# Minibinder mutations against an HTH merR-type domain-containing protein

Target sequence: MRLSEIKELLGQLDTIGFQLPNGELVPNHFHVTEVGKITKNFIDCGGTVRNEEVANFQLWNANDYDHRLHPEKLINIIELSEKVLGIDDLEIEVEYQGQTIEKFGLDFDGTYFTLTSKQTDCLAKDKCGIPEEKQKVKLSDINNEPCCSPDGNCC

Starting minibinder sequence: GELSEEEKEEVEEIAEEYGLDEYEYEVLEALAEVIYNNGYSTDFLKDVFYAMLNEYSYSEIEDIAESYGVYSEEEQIAIYQAMMKYLFQ

Backbone model:
């Protein structure tokens, strides 16, 4: 979900709710403590240089149980952050507290903004795999250490 | 820039008029510093602060700023940064 999409949805809502992947709700007294841009520059396991940008929201709960973030206020936070920081219409990533800071994608189910699970992966699957032919070959060889899961092409 | 004694008195009067809590008063002071340091009026301060408290849209706040002759993007951004303290509550 992009910044433009969440602003459009917020304009149609009376309340804001977030739902975790397990179906539990983020407490209604949550705060948004950060709105910003995250830039990731990296080299993947296939040797490709990649540059990624996301808009970041951080959710946090305190002891102010009567707190409510209204849709109009969140739209203002987003628009002012876009102006101050020069943020483009990026995809949204949400941070929330688990055992450590957890990162989620964002979707909408018609009632709640759903925090979607993210997974680690090999972006260069086509370039990481051991060819099937080489894996079958030798009675004397023990296949020691695949670099990826049994069905993967990762390094 | 710190607020002058006269500017502090104006801020205190606004705080009393609106019945502000301690946090809202701190936000009003932050806005006043930006607005008065750029040579703008107490009327502008009151209109921006009222718009913020009543959750006016970004475009409505921008229109208020322009009606007072605040066209500089840098000055508008400074006002918006001071407002962010309230918006994150």
């Amino acid at each position: 979900m992009r910044l433009s999409e969440i602003k459009e949805l917020l304009g149609q809502l009376d309340t804001i709710g977030f739902q975790l992947p397990n179906g539990e709700l983020v407490p209604n007294h949550f705060h948004v403590t950060e709105v910003g841009k995250i830039t990731k520059n990296f080299i993947d396991c296939g040797g490709t240089v990649r540059n990624e940008e996301v808009a970041n929201f951080q959710l946090w709960n305190a002891n102010d149980y009567d707190h409510r973030l209204h849709p109009e206020k969140l739209i203002n936070i987003i628009e002012l952050s876009e102006k101050v920081l020069g943020i483009d219409d990026l995809e949204i990533e949400v941070e929330y507290q688990g055992q450590t800071i957890e990162k989620f994608g964002l979707d909408f189910d018609g009632t709640y903004f759903t925090l979607t699970s993210k997974q680690t992966d090999c972006l260069a699957k086509d370039k990481c795999g051991i060819p099937e032919e080489k894996q079958k070959v030798k009675l004397s060889d023990i296949n020691n250490e695949p670099c990826c899961s049994p069905d993967g092409n990762c390094c | 820039g710190e607020l002058s004694e006269e500017e502090k008195e104006e801020v205190e009067e606004i705080a009393e008029e609106y019945g502000l809590d301690e946090y809202e008063y701190e936000v009003l002071e932050a806005l006043a510093e930006v607005i008065y340091n750029n040579g703008y009026s107490t009327d502008f301060l009151k209109d921006v602060f009222y718009a913020m408290l009543n959750e006016y849209s970004y475009s409505e706040i921008e229109d208020i700023a322009e009606s007072y002759g605040v066209y500089s993007e840098e000055e508008q951004i400074a006002i918006y940064q001071a407002m962010m303290k309230y918006l994150f509550q």

The site on the target, an HTH merR-type domain-containing protein, included a helical surface running from E72 to V84. There the hydrophobic I77, L80 and V84 lay among polar residues such as K73, N76, E79 and K83. The target's strand H31–V35 and loop residues H67 and L69 completed the site.

The 89-residue starting binder had no reliably modelled position on the target. Mutations were made in the working design, meaning the best binder up to that point. All structures and effects on binding described here were computed, not measured.

## S57→A/F88→I

S57→A/F88→I was predicted to bind more weakly than the starting design. It removed a hydroxyl from a binder loop and replaced an aromatic ring in helix 5 with a branched side chain. Neither design had a dependable pose, so contacts could not explain the decline.

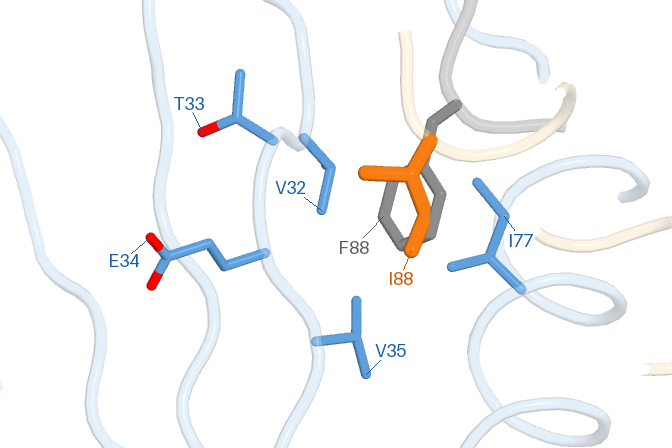
F88→I is shown with the old side chain in gray, the new one in orange, and target V32, T33, E34, V35 and I77 in blue. Each close-up shows one of several predicted models, with close polar atoms joined by dashes; the text counts only contacts that most of the models share.

## L87→K

L87→K was expected to reduce affinity and was dropped. It put a positive charge in place of a hydrophobic side chain on helix 5, and the binder's placement remained uncertain.

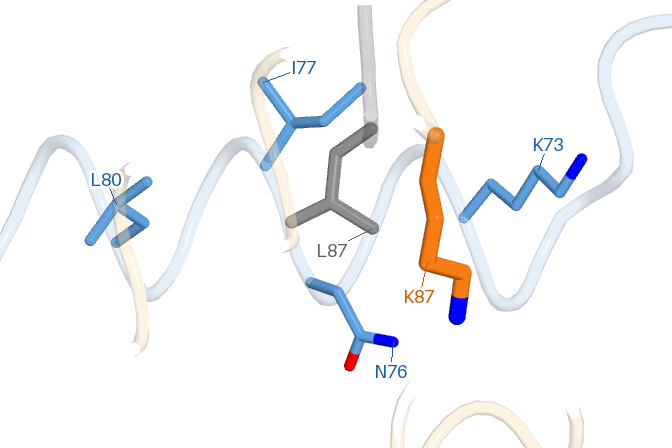
L87→K is shown with target K73, N76, I77 and L80.

## S57→G/F88→L

With S57→G/F88→L, predicted binding was again weaker. Glycine can loosen a loop, and leucine offers less surface than phenylalanine, but without a settled pose neither explanation could be checked.

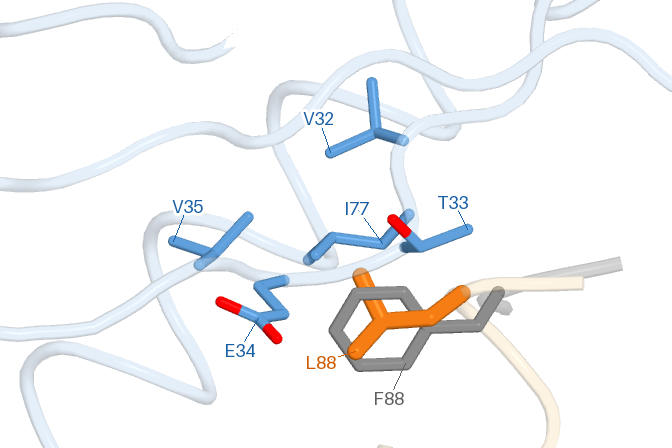
F88→L appears beside target V32, T33, E34, V35 and I77.

## L87→Q/F88→E

The L87→Q/F88→E design was also predicted to bind more weakly, leaving the starting sequence as the working design. Making both neighbours polar may have removed useful hydrophobic surface from helix 5, although there were no trustworthy contacts to compare.

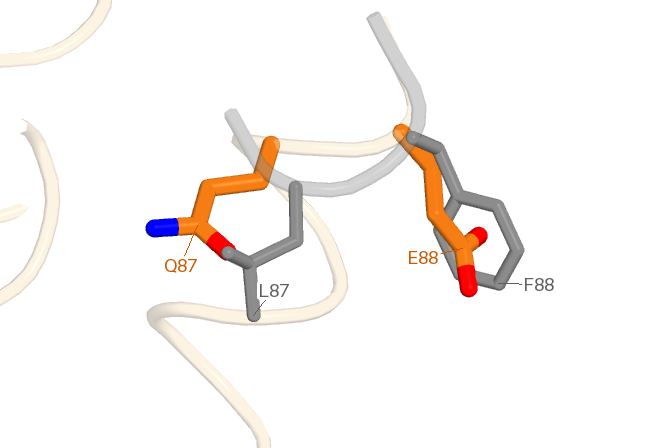
L87→Q/F88→E is shown with the old binder laid onto the new pose and no target residue near enough to draw.

## L87→Y

L87→Y was expected to enhance affinity and gave the new working design. The binder now took a well-defined position, with Y87 resting against target K73, N76, I77 and L80. Tyrosine plausibly suited this mixed patch because its broad ring can cover hydrophobic side chains while its hydroxyl tolerates polar neighbours.

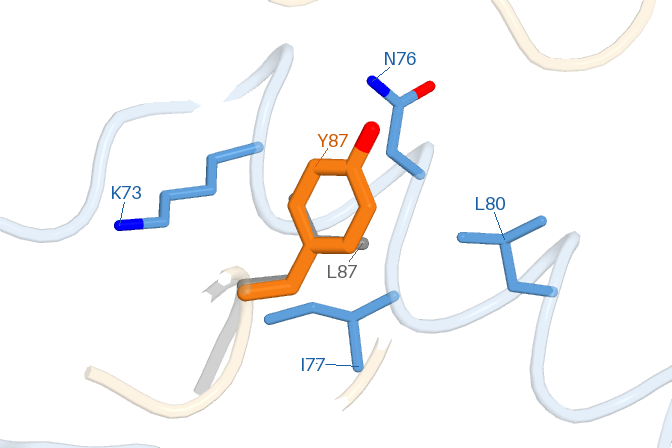
L87→Y is drawn among target K73, N76, I77 and L80.

## K8→Y

K8→Y left predicted affinity essentially unchanged and was not adopted. Neither lysine nor tyrosine at this helix 1 position made a persistent contact with the target.

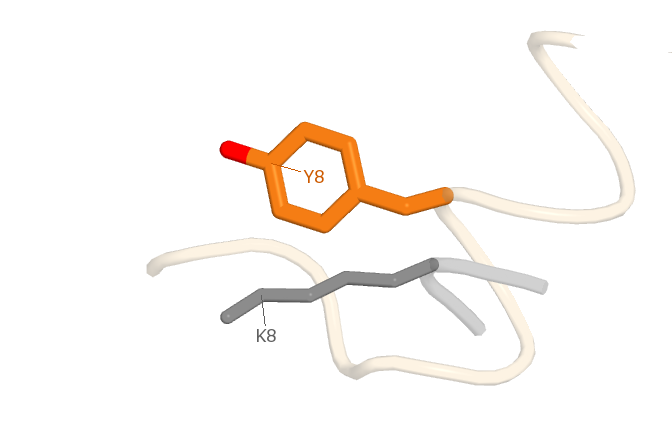
K8→Y is shown with no target residue close enough to draw.

## Y58→H/I77→Q

Y58→H/I77→Q was predicted to bind more weakly than the working design. Binder Y58, in helix 4, had lain against target E79, L80 and K83, while the binder's own I77, in helix 5, had met target V84. The mutant could no longer be placed reliably. Both mutations reduced nonpolar surface at the interface, so either could have been responsible.

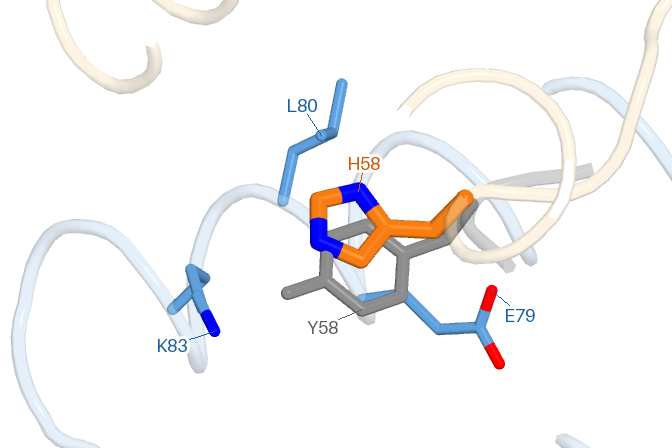
Y58→H is shown with target E79, L80 and K83.

## Q81→W

Q81→W was expected to reduce affinity sharply. The glutamine on helix 5 had contacted target V84, whereas tryptophan left the binder without a clear pose. Its large, rigid ring system was probably too bulky for that space.

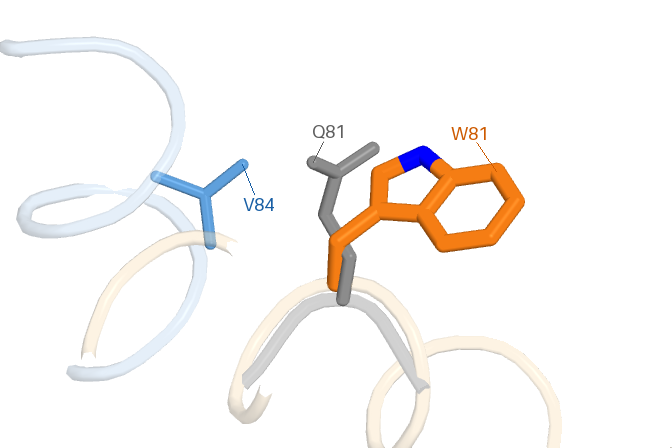
Q81→W appears next to target V84.

## Y58→D/Y80→I

Much weaker binding was predicted for Y58→D/Y80→I. Both tyrosines, on helices 4 and 5, had pressed against target L80 and K83, with Y58 also reaching E79, and the defined pose disappeared with them. Losing the rings may have uncovered target L80, and aspartate may have been repelled by target E79, but the effects were not separated.

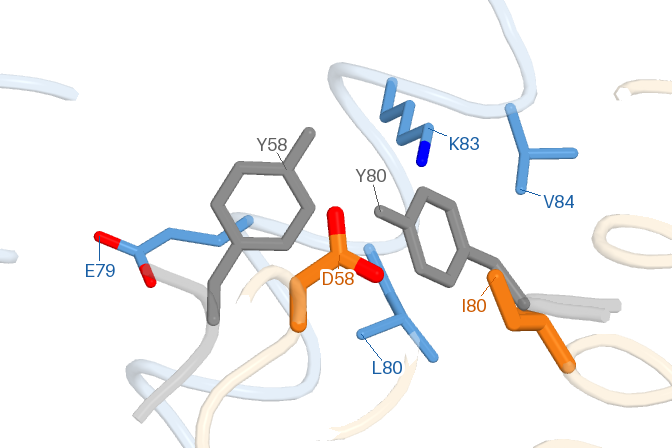
Y58→D/Y80→I is shown with target E79, L80, K83 and V84.

## E55→L/F88→M

E55→L/F88→M was predicted to bind more tightly, and both mutations were carried forward. In the binder loop, E55 had only grazed target E72, K73 and N76, whereas L55 settled against K73. M88 covered the same target residues as phenylalanine had: V32, T33, E34 and I77. Hydrogen bonds also appeared between binder Y87 and target N76 and, through backbone, between binder Q89 and target H31.

Leucine may have suited the hydrocarbon stem of the lysine, and flexible methionine may have fitted more easily between the target's strand and helix. Neither mutation was tested alone.

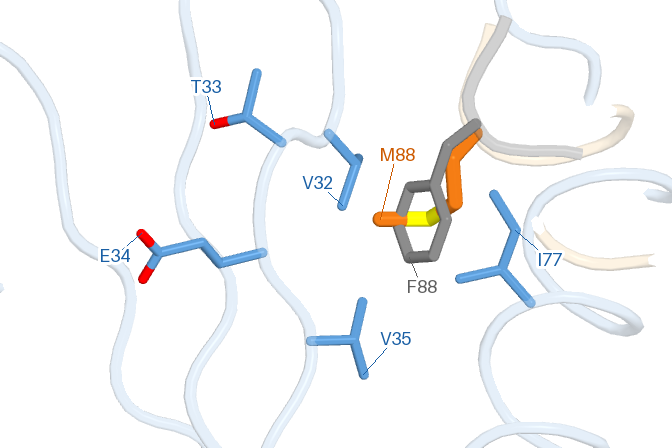
F88→M is drawn with target V32, T33, E34, V35 and I77.

## Y58→K/Y87→D

Y58→K/Y87→D was expected to reduce affinity greatly. It replaced both the ring lying on target E79, L80 and K83 and the tyrosine that covered target I77 and hydrogen-bonded to N76. No dependable pose remained, consistent with charged side chains being poor substitutes on this partly hydrophobic face.

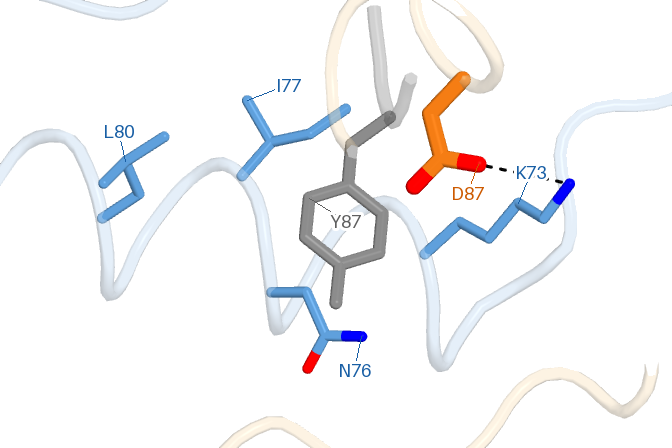
Y87→D is shown with target K73, N76, I77 and L80.

## D21→N/Q81→I

Tighter binding was predicted for D21→N/Q81→I, which became the working design. Binder Q81 by then only brushed target V84, and isoleucine made a fuller contact. Set beside the tryptophan result, this suggested a preference for a modestly sized hydrophobic side chain. Binder loop residue 21 had no lasting target contact in either form, though removing its charge could also have contributed.

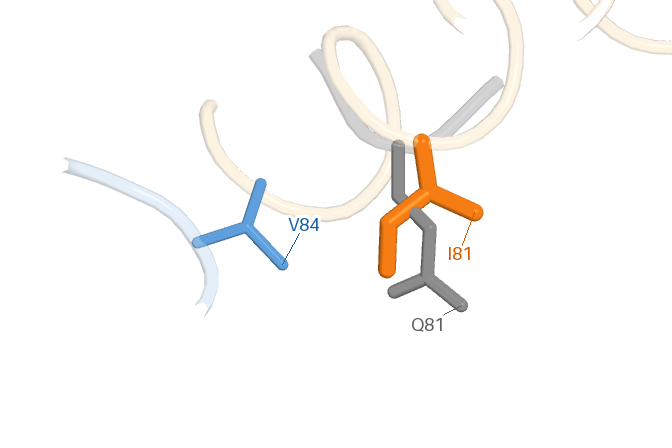
Q81→I is shown beside target V84.

## L55→Q/Y87→V

The L55→Q/Y87→V design was predicted to bind far more weakly. Binder L55 had leaned on target E72 and K73, and Y87 on target N76, I77 and L80. After the mutations, the binder's position was uncertain. Valine lacks tyrosine's reach and hydroxyl, and glutamine is more polar than leucine, so both changes may have mattered.

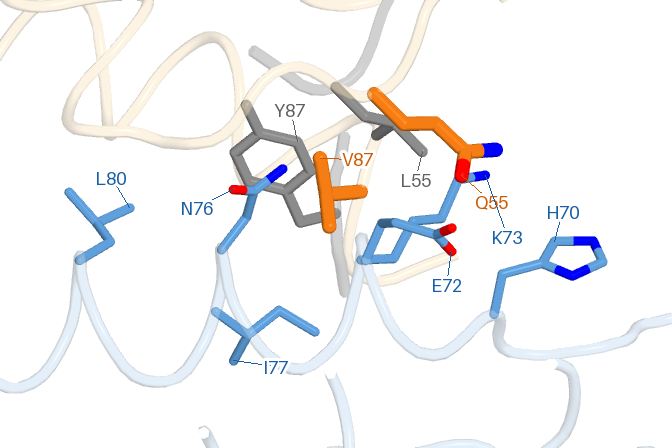
L55→Q/Y87→V is drawn with target H70, E72, K73, N76, I77 and L80.

## K8→Y/A65→I

K8→Y/A65→I was expected to enhance affinity, and the pair was kept. Neither position, in helices 1 and 4, engaged the target consistently before or after, and binder M83 lost its contact with target L80. The contacts therefore did not explain the gain. The earlier neutral result for K8→Y hinted at a role for A65→I, but it came from a different working design.

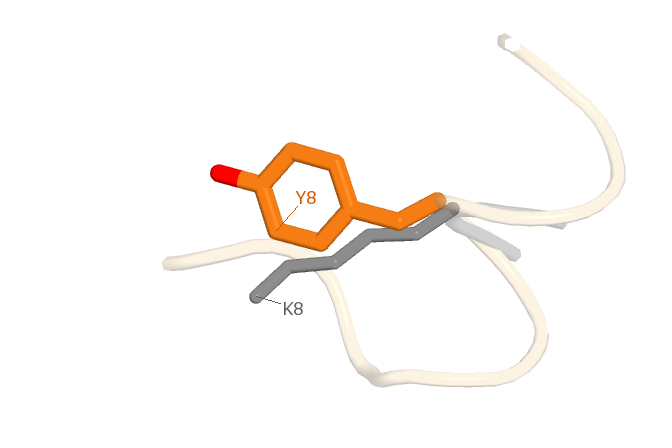
K8→Y appears without target residues, none being near enough to draw.

## I81→W/Y87→N

A large drop in affinity was predicted for I81→W/Y87→N. Binder I81 had sat against target V84 and Y87 against target N76, I77 and L80, but the mutant had no reliable placement. Tryptophan had already fared badly alone at position 81, so the cost of asparagine, which can hydrogen-bond but has no ring, could not be judged separately.

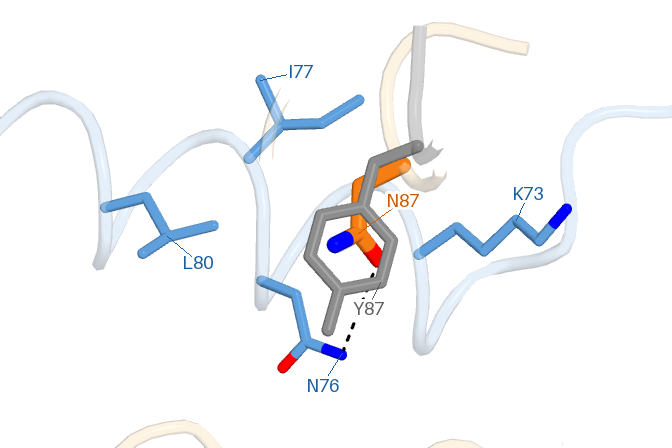
Y87→N is shown with target K73, N76, I77 and L80.

## S57→G/Y87→L

S57→G/Y87→L was predicted to bind more weakly and was not kept. Binder residue 57 only skimmed target N76, whether serine or glycine. L87 contacted target K73, N76 and I77 but lacked tyrosine's hydrogen bond to N76 and its contact with L80. Binder M83 regained target L80, while binder E73 lost a salt bridge with target K83 and binder Y86 lost contact with target K73. Leucine seemed to fill tyrosine's role only partly, although the glycine may have shared in the decline.

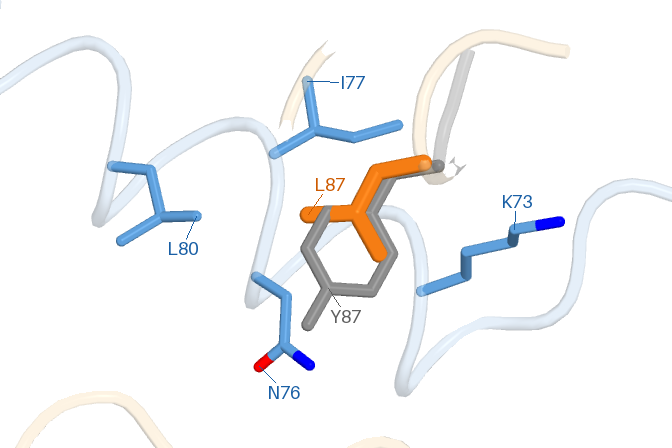
Y87→L is drawn with target K73, N76, I77 and L80.

## Final design

The best design arose from the K8→Y/A65→I step and had this sequence: GELSEEEYEEVEEIAEEYGLNEYEYEVLEALAEVIYNNGYSTDFLKDVFYAMLNLYSYSEIEDIIESYGVYSEEEQIAIYIAMMKYYMQ

It carried K8→Y/D21→N/E55→L/A65→I/Q81→I/L87→Y/F88→M. It was predicted to bind far more tightly than the starting design, with a confidently modelled interface.

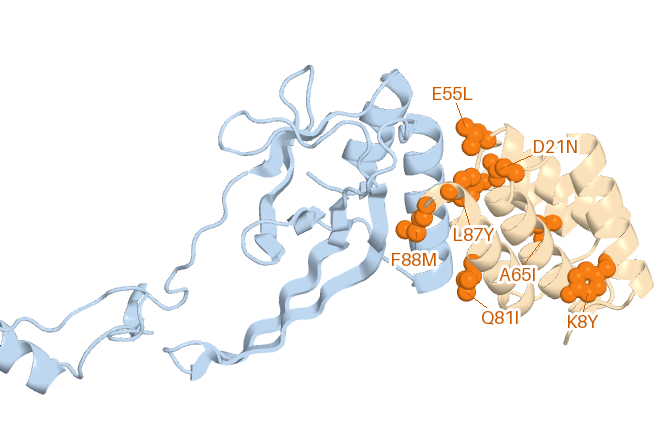
The final complex is shown with the target in pale blue, the binder in pale orange, and side chains that differ from the start as orange spheres.

## What the predictions favored

The predictions favored aromatic and aliphatic side chains, mostly on binder helix 5, covering target I77, L80 and V84. The clearest preference was for tyrosine at binder position 87, which combined hydrophobic contact with a hydrogen bond to target N76. Binder Y58, Y80 and M84 surrounded target L80, and isoleucines at binder positions 77 and 81 met target V84. Binder L55 lay along target E72 and K73, and binder M88 spanned target T33, E34 and I77. Support for L55, I81 and M88 came only from paired mutations.

Polar target residues lined this core. Binder E73 formed a salt bridge with target K83, and binder Y86 rested on target K73. Backbone hydrogen bonds joined binder Y56 to target N76 and binder Q89 to target H31 and H67.

On the binder, the predictions disfavored tryptophan at 81 and lysine at 87 even as single mutations. Every paired mutation that removed Y58, Y80 or Y87, replaced S57, or put glutamine at 55 or 77 was also expected to reduce affinity, as were the pairs that placed isoleucine, leucine or glutamate at 88.